# Reshaping a nanobody's interface with a Fibrobacter ATPase domain

The surface this nanobody covered was a patch of helices and neighboring loops on an ATPase domain protein from Fibrobacter, with charged and hydrophobic side chains lying close together. Nothing was measured in the laboratory: all structures and binding outcomes were computed.

Target sequence: MQNWVKEIVVDSKFENVKTLTDFVESSLEPLNPSPKAIMQIGVAIDELFSNVVRYSGSSNMKLILNVNEDVLTAKLTFIDEGVAYDPLKKTDPDVSLPAEDREIGGLGIFLVKKIMDGVEYKRDGEKNVLTVVKKLG

Starting nanobody: QVQLQESGGGLVQAGGSLRLSCVASGRIFADLTVVWFRQAPGKERKFVAAIYKGLGIYAESVKGRFTISRDNAKNTVHLQMNSLKPEDTAVYYCHSYHARSGLHYWGKGTQVTVSS

Predicted structure:
């Protein structure tokens, strides 16, 4: 029975999507996670970190990886100190609207919600804290 | 401007199959998430399937019957639709977006009609 935590801080630049995915994939590799779960986590990292880069105004972001090996579950927490920005509230896309009139961030979060086992946001003091949960098996 | 072109729609009997294709002019699909939506007359557009790199993501109503795939050599995304039902009748739209640039593109749609 092991719970463990690792974390990384990156500059808020699109090139660091790979830094984050490499960090998570290498950390989870010893658990032999399903390839599907790893790719789904990759989607979440790409979409959520891209939102931080575009909208938060923060110069960096912390990613915290919590793993519960007993239930083979990963929790990823995205933390920045930018302006208050709740991606879960700003744009749930109305997919019935013509695409030329819609903001892009809403579709990404729609896919994240569809593939993660849990998603939540809170503003904690001056920090945006967004958490996703994914079973690895 | 990037334009998406859907093809492969048509009329088919229930139980039959169709293969939809989506091609982007002037842009490579390699870094894009590609999503298929469908819209029946008078209804909202509904999510059907998406592909992110090699990961296929499906609506429950089509899981096991539809397969999304990417052919990078032809810069094309396909939606293979098997065991078609009359309720699959709709205009199918290909959508692509790039998370980092925030740009979205839609095709004009292709009609799929499944007769009883």

Residues are numbered sequentially along each chain, not by an antibody scheme. Each trial applied swaps to the working design, the best nanobody so far, and was compared with it.

## Trial 1: T33S/A59V

T33S/A59V was predicted to be highly unfavorable for binding. In the binder, T33 of CDR1 had grazed target E47 and L111, and A59 of CDR2 had grazed target K114. The variant could not be placed reliably, which such light contacts did not explain.

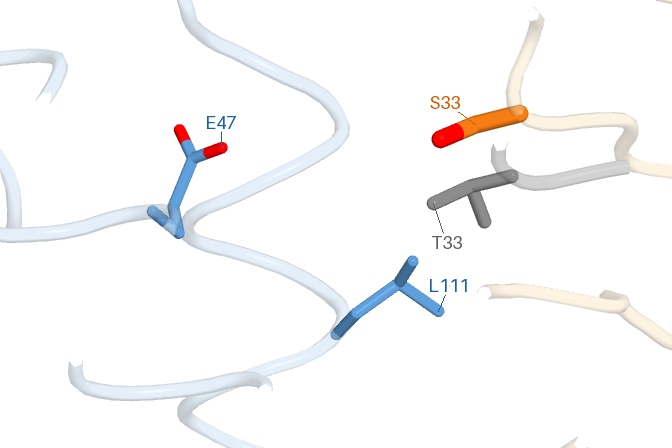
T33S is shown near target E47 and L111, with the old side chain gray, the new one orange and target residues blue. Each close-up shows one of several predicted models, with close polar atoms joined by dashes; the text goes by what most predictions agree on, which may be fewer bonds.

## Trial 2: Y52D/Y97D

Modeling suggested that, upon Y52D/Y97D, the binder lost much of its affinity. Its CDR2 Y52 had rested on target G42 and V43 and hydrogen-bonded to D46, while its CDR3 Y97 had hydrogen-bonded to target E47 and lain against L107 and L111. No dependable complex emerged, plausibly because aspartates removed ring contacts and brought negative charge toward acidic residues.

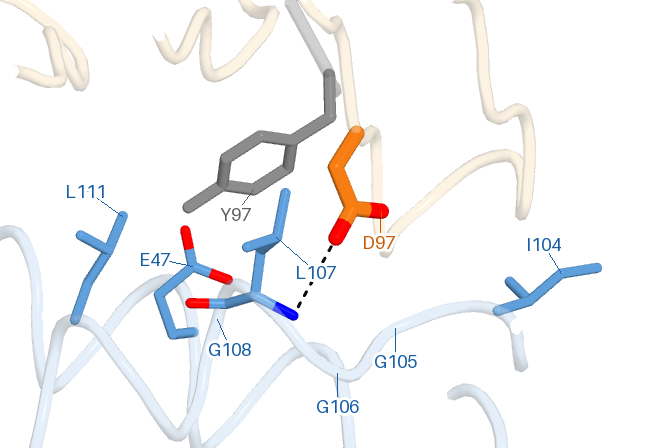
Y97D is shown with target E47, L107 and L111.

## Trial 3: R100Q/S101I

The predicted grip of the R100Q/S101I variant tightened, making it the working design. In CDR3, Q100 kept arginine's contacts with target F14 and V17, traded the D46 salt bridge for a hydrogen bond, and added a backbone hydrogen bond to R54. Binder residue 101 only skimmed target R54 before and after. Neither swap could be credited alone.

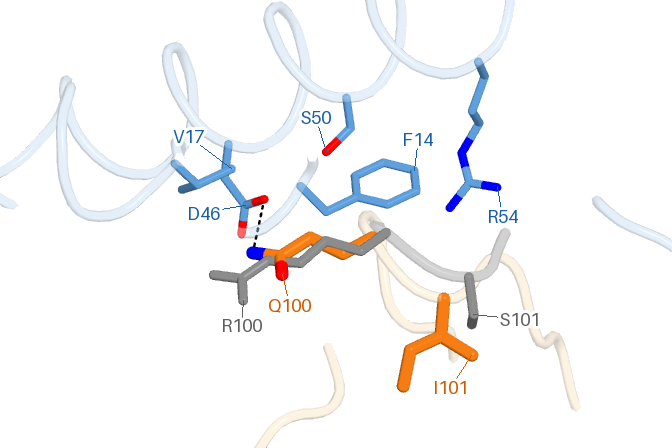
R100Q/S101I is shown with target F14, V17, D46 and R54.

## Trial 4: Y97V/I101Q

For Y97V/I101Q, the binding prediction was strongly unfavorable, and the binder's placement became uncertain. Valine lacks the reach and hydroxyl that had linked binder Y97 to target E47 and L107. That seemed a likelier cause than replacing the lightly engaged I101.

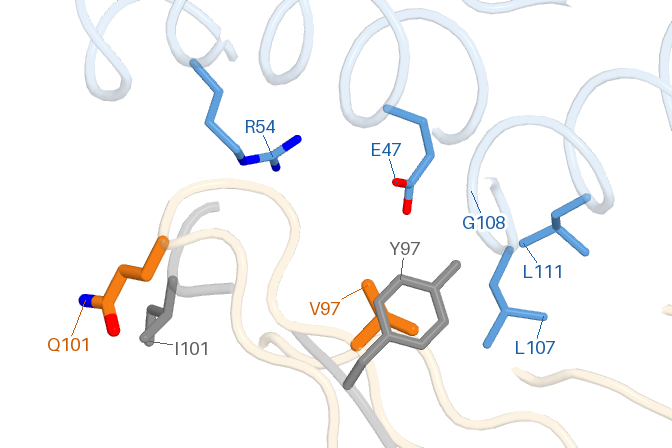
Y97V/I101Q is shown with target E47, R54 and L107.

## Trial 5: Q100E/I101W

Upon Q100E/I101W, modeled affinity fell sharply, leaving no trustworthy complex. Binder Q100 had hydrogen-bonded to target D46, which a glutamate would probably repel. The bulky tryptophan next door may also have interfered.

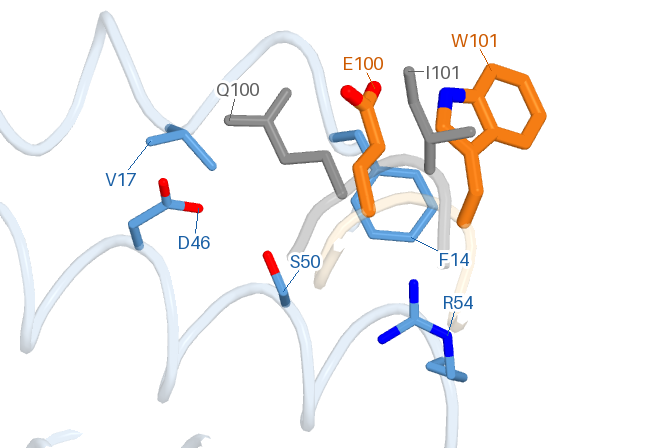
Q100E/I101W is shown with target F14, D46 and R54.

## Trial 6: V34F/Q100R

The computed grip of V34F/Q100R neither tightened nor loosened appreciably, so the working design stayed. Binder residue 34, in CDR1, made no lasting target contact in either form. R100 restored the salt bridge to target D46 and kept the backbone bond to R54, suggesting that glutamine itself had not been essential to the earlier gain.

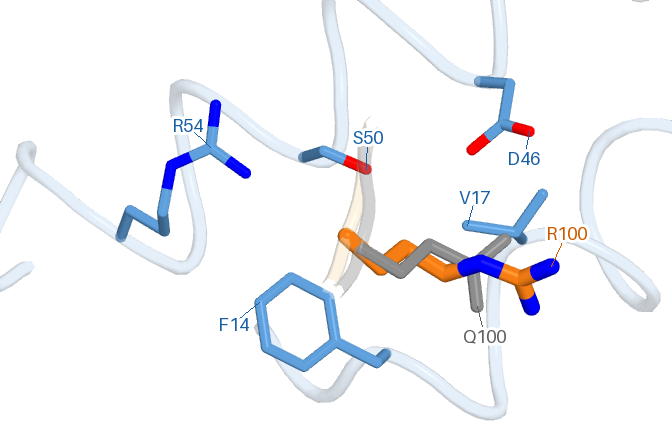
Q100R is shown with target F14, V17, D46 and R54.

## Trial 7: A30S/Y52K

A30S/Y52K was predicted to favor binding and became the working design. Binder K52 still lay against target V43, but replaced tyrosine's hydrogen bond with salt bridges to D46 and E47. Binder L55 gained contact with target V43 and I115, although the CDR3 backbone bonds to target R54 disappeared. Since binder residue 30 stayed off the interface, charge pairing was the likelier, though unisolated, explanation.

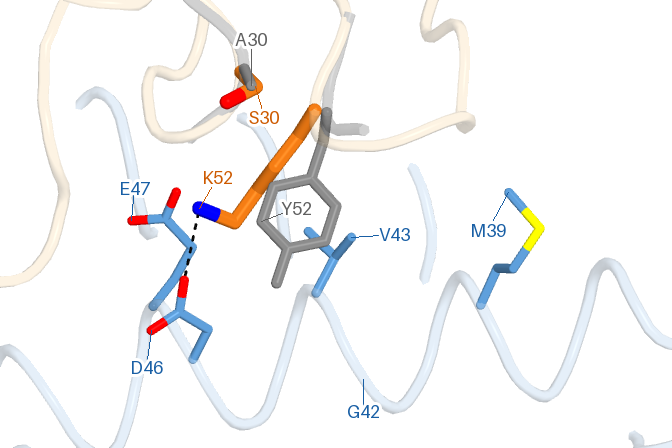
Y52K/A30S is shown with target V43, D46 and E47.

## Trial 8: V35I/K52S/Y58T/I101Q

Modeling suggested that V35I/K52S/Y58T/I101Q cost the binder a great deal of affinity. Its S52 still met target V43 but lost the salt bridges, T58 lost tyrosine's faint contact with target K114, and Q101 remained peripheral. Binder F47 and A50 also left target L111. Gains, including binder I35 against target L107 and binder K53 pairing with target D46, apparently did not compensate.

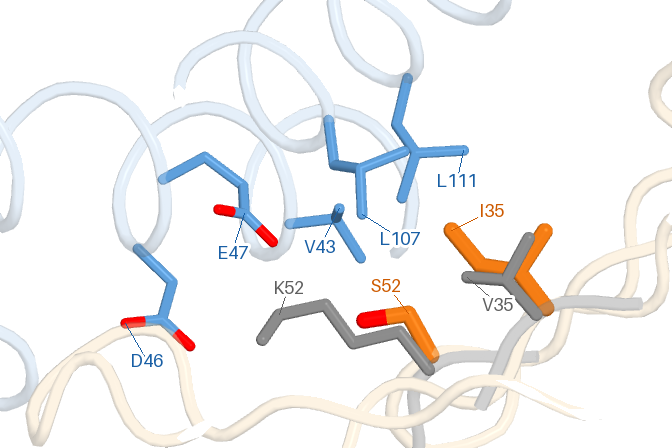
K52S/V35I is shown with target D46, E47 and L107.

## Trial 9: A99W/G102D

The modeled grip of A99W/G102D loosened. Both CDR3 positions had been only lightly engaged. Now W99 pressed against target F14, V17, D46 and S50, with a backbone bond to R54, and D102 leaned on target R54 without a salt bridge. However, binder Q100 lost its bond to target D46, and binder L55 left target V43. The large ring may have displaced its neighbors.

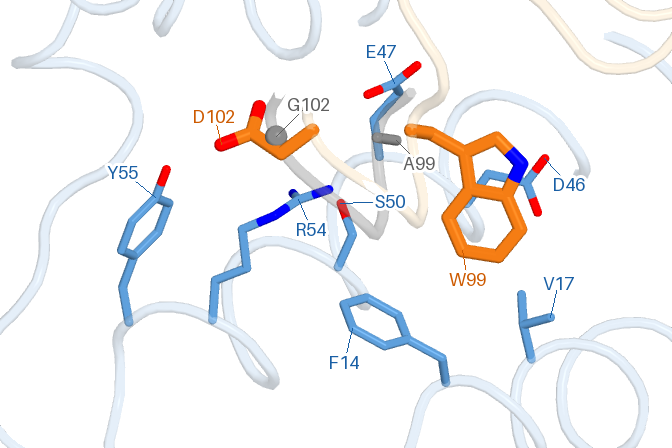
A99W/G102D is shown with target F14, D46, S50 and R54.

## Trial 10: Y97T/H104Y

Y97T/H104Y was computed to be very unfavorable, with no reliable binding arrangement. In CDR3, H104 had lain along target loop residues R102 to I104, hydrogen-bonding to the I104 backbone. A larger ring might not have fitted there, and threonine was probably too short to replace binder Y97 at target E47.

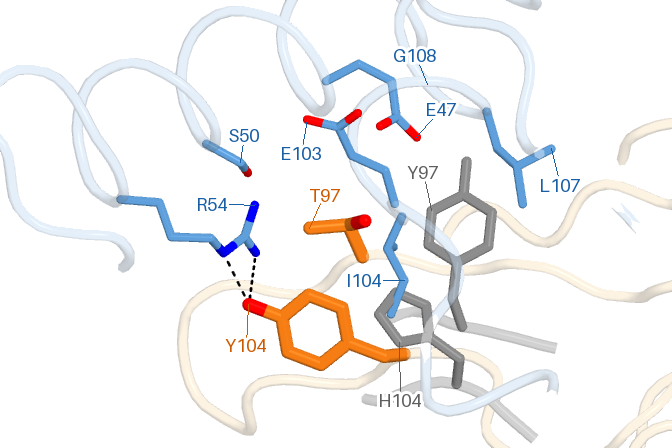
H104Y/Y97T is shown with target E47, E103 and I104.

## Trial 11: G54S/Y97H

Upon G54S/Y97H, predicted affinity dropped steeply and the complex was poorly defined. Binder G54 in CDR2 had just brushed target M39. Histidine kept a polar ring at binder position 97, but perhaps could not span target E47 and L107 as tyrosine had.

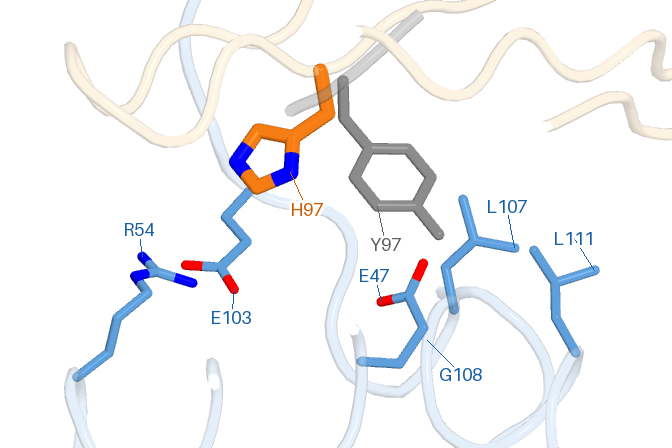
Y97H, laid onto the earlier design's pose, is shown with target E47, L107 and L111.

## Trial 12: I57M/Y97K

The predicted grip of I57M/Y97K loosened greatly, and its position on the target was unresolved. Binder I57 in CDR2 had nestled against target L111, K114 and I115, where flexible methionine might fit less snugly. Lysine at binder position 97 could in principle pair with target E47, but offered no ring for L107.

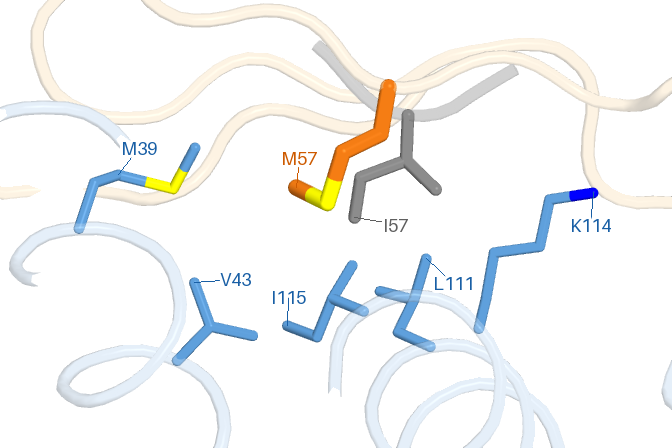
I57M is shown with target L111, K114 and I115.

## Trial 13: D31E/K53G/A99S/G102D

D31E/K53G/A99S/G102D was favorable for predicted binding and was carried forward. Binder positions 31 and 53 had no persistent target contact before or after. S99 turned a marginal contact into a hydrogen bond to target D46, as binder Q100 lost its own, and added a backbone bond to target R54. D102 formed a salt bridge with target R54, despite the like charge of nearby E103. Because G102D had also appeared in Trial 9, its value may have depended on a small, polar neighbor.

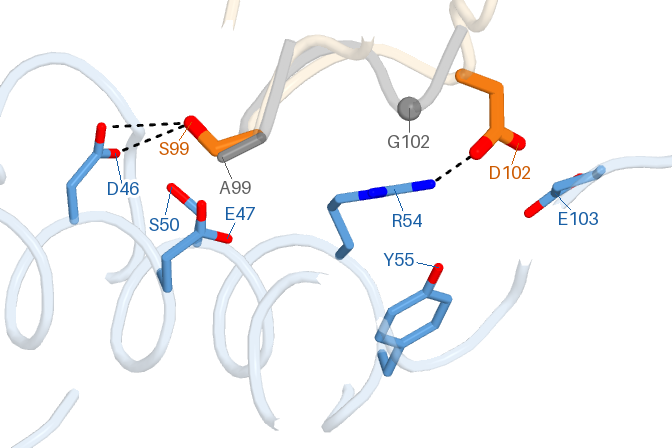
A99S/G102D is shown with target D46, R54 and E103.

## Trial 14: K52R/L55A

Modeling suggested a large loss of affinity upon K52R/L55A. Binder R52 kept the salt bridges to target D46 and E47 but left V43. In CDR2, L55 had covered target K36, Q40, V43 and I115, whereas alanine met only M39. The salt bridge from binder D102 to target R54 also vanished. Charge pairing at position 52 was apparently insufficient without the surrounding fit.

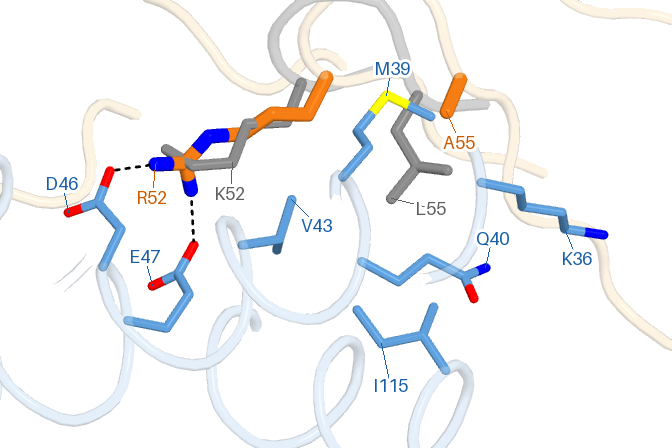
K52R/L55A is shown with target M39, V43, D46 and E47.

## Trial 15: A50T/L55I

The computed grip of A50T/L55I slackened markedly. Binder T50 in CDR2 touched target L111 as alanine had, while I55 met target K36 and M39 but left Q40, V43 and I115. Binder D102 again lost its salt bridge. Both new side chains branch near the backbone, which may have shifted how the binder sat.

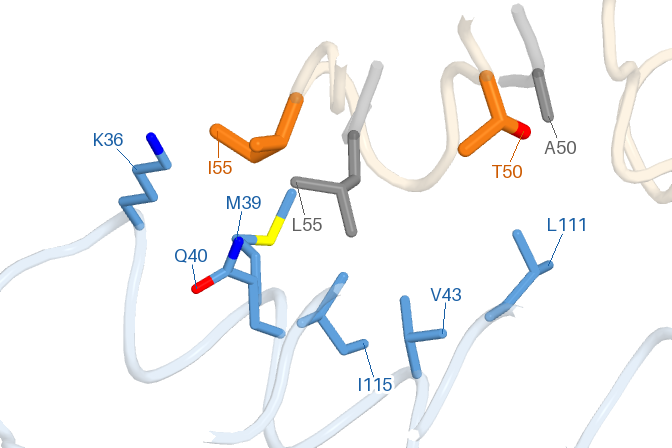
L55I/A50T is shown with target K36, M39, V43 and L111.

## Trial 16: I101T/L103D

I101T/L103D had essentially no effect on predicted binding and was not kept. Binder residue 101 still only skimmed target R54, and 103 stayed clear of the target, which probably explained the tolerance. New hydrogen bonds nearby, including binder D102 to target Y55, brought no evident benefit.

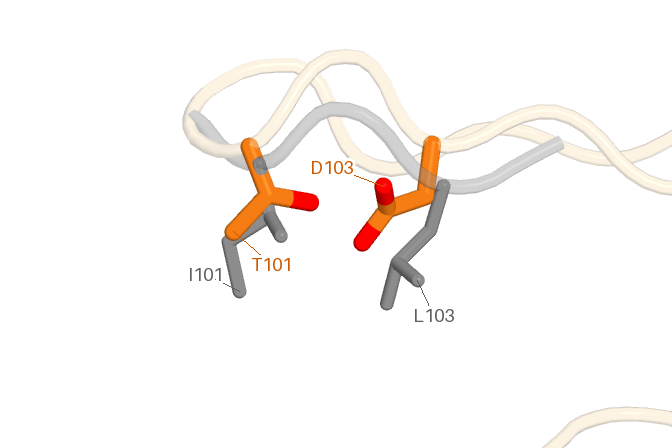
I101T/L103D is shown, with no target residue close enough to draw.

## Trial 17: Y97I/D102T

Upon Y97I/D102T, the binder lost much of its modeled affinity and had no credible placement. Isoleucine might suit target L107 and L111 but cannot hydrogen-bond to E47, and threonine cannot sustain a salt bridge with target R54. Either loss could have been responsible.

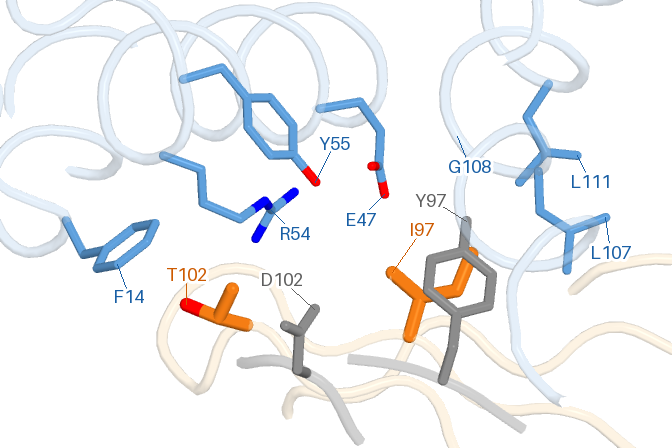
Y97I/D102T is shown with target E47, R54, L107 and L111.

## Trial 18: I57S/S99G

The expected grip of I57S/S99G weakened severely, and no convincing complex was found. Serine probably left target L111, K114 and I115 poorly covered, while glycine removed the hydroxyl that had bonded to target D46 and may have made CDR3 more flexible.

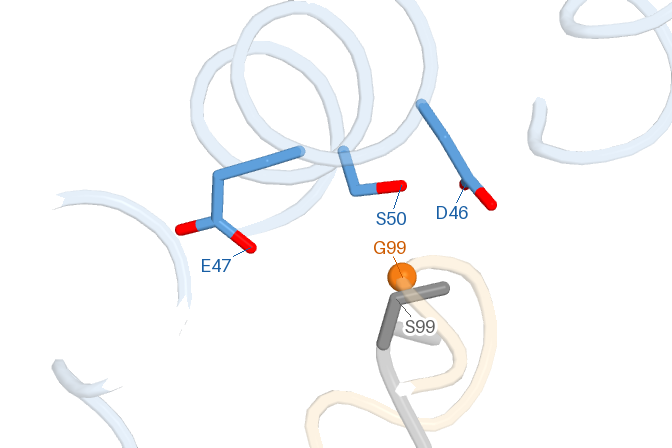
S99G is shown with target D46, E47 and S50.

## The resulting design

The best design came from Trial 13 and carried A30S/D31E/Y52K/K53G/A99S/R100Q/S101I/G102D. Its predicted binding was far better than the starting nanobody's, and its interface was modeled with confidence.

Final nanobody: QVQLQESGGGLVQAGGSLRLSCVASGRIFSELTVVWFRQAPGKERKFVAAIKGGLGIYAESVKGRFTISRDNAKNTVHLQMNSLKPEDTAVYYCHSYHSQIDLHYWGKGTQVTVSS

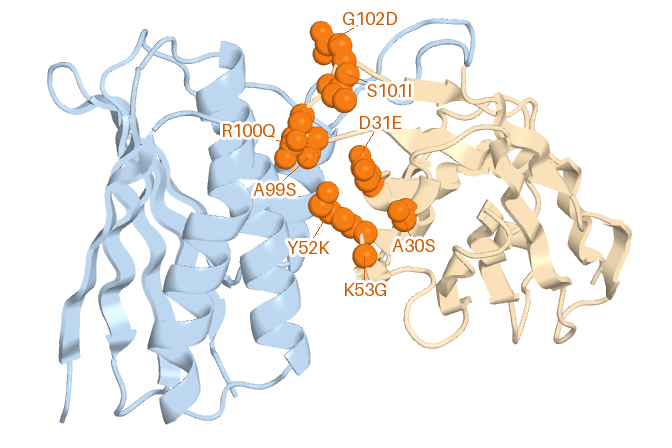
The final complex is shown with the target pale blue, the binder pale orange and side chains that differ from the start as orange spheres.

## What this target wants from a binder

The predictions favored meeting target D46 and E47 with lysine at binder position 52, serine at 99 and tyrosine at 97, whose ring also covered target L107 and L111. Every replacement of Y97 fared badly, though each came with another swap. They also favored aspartate at binder position 102, facing target R54, when serine occupied 99.

Around this polar center, the models preferred binder L55 against target V43 and I115, I57 against target L111 and I115, and small A50 against target L111. The binder's framework F37, R45, F47 and W106 completed the cover. Binder position 100 accepted glutamine or arginine, and 34, 101 and 103 showed some latitude.

The predictions argued against acidic side chains near target D46 and E47, tryptophan at binder position 99, and shrinking or reshaping the hydrophobic side chains of CDR2.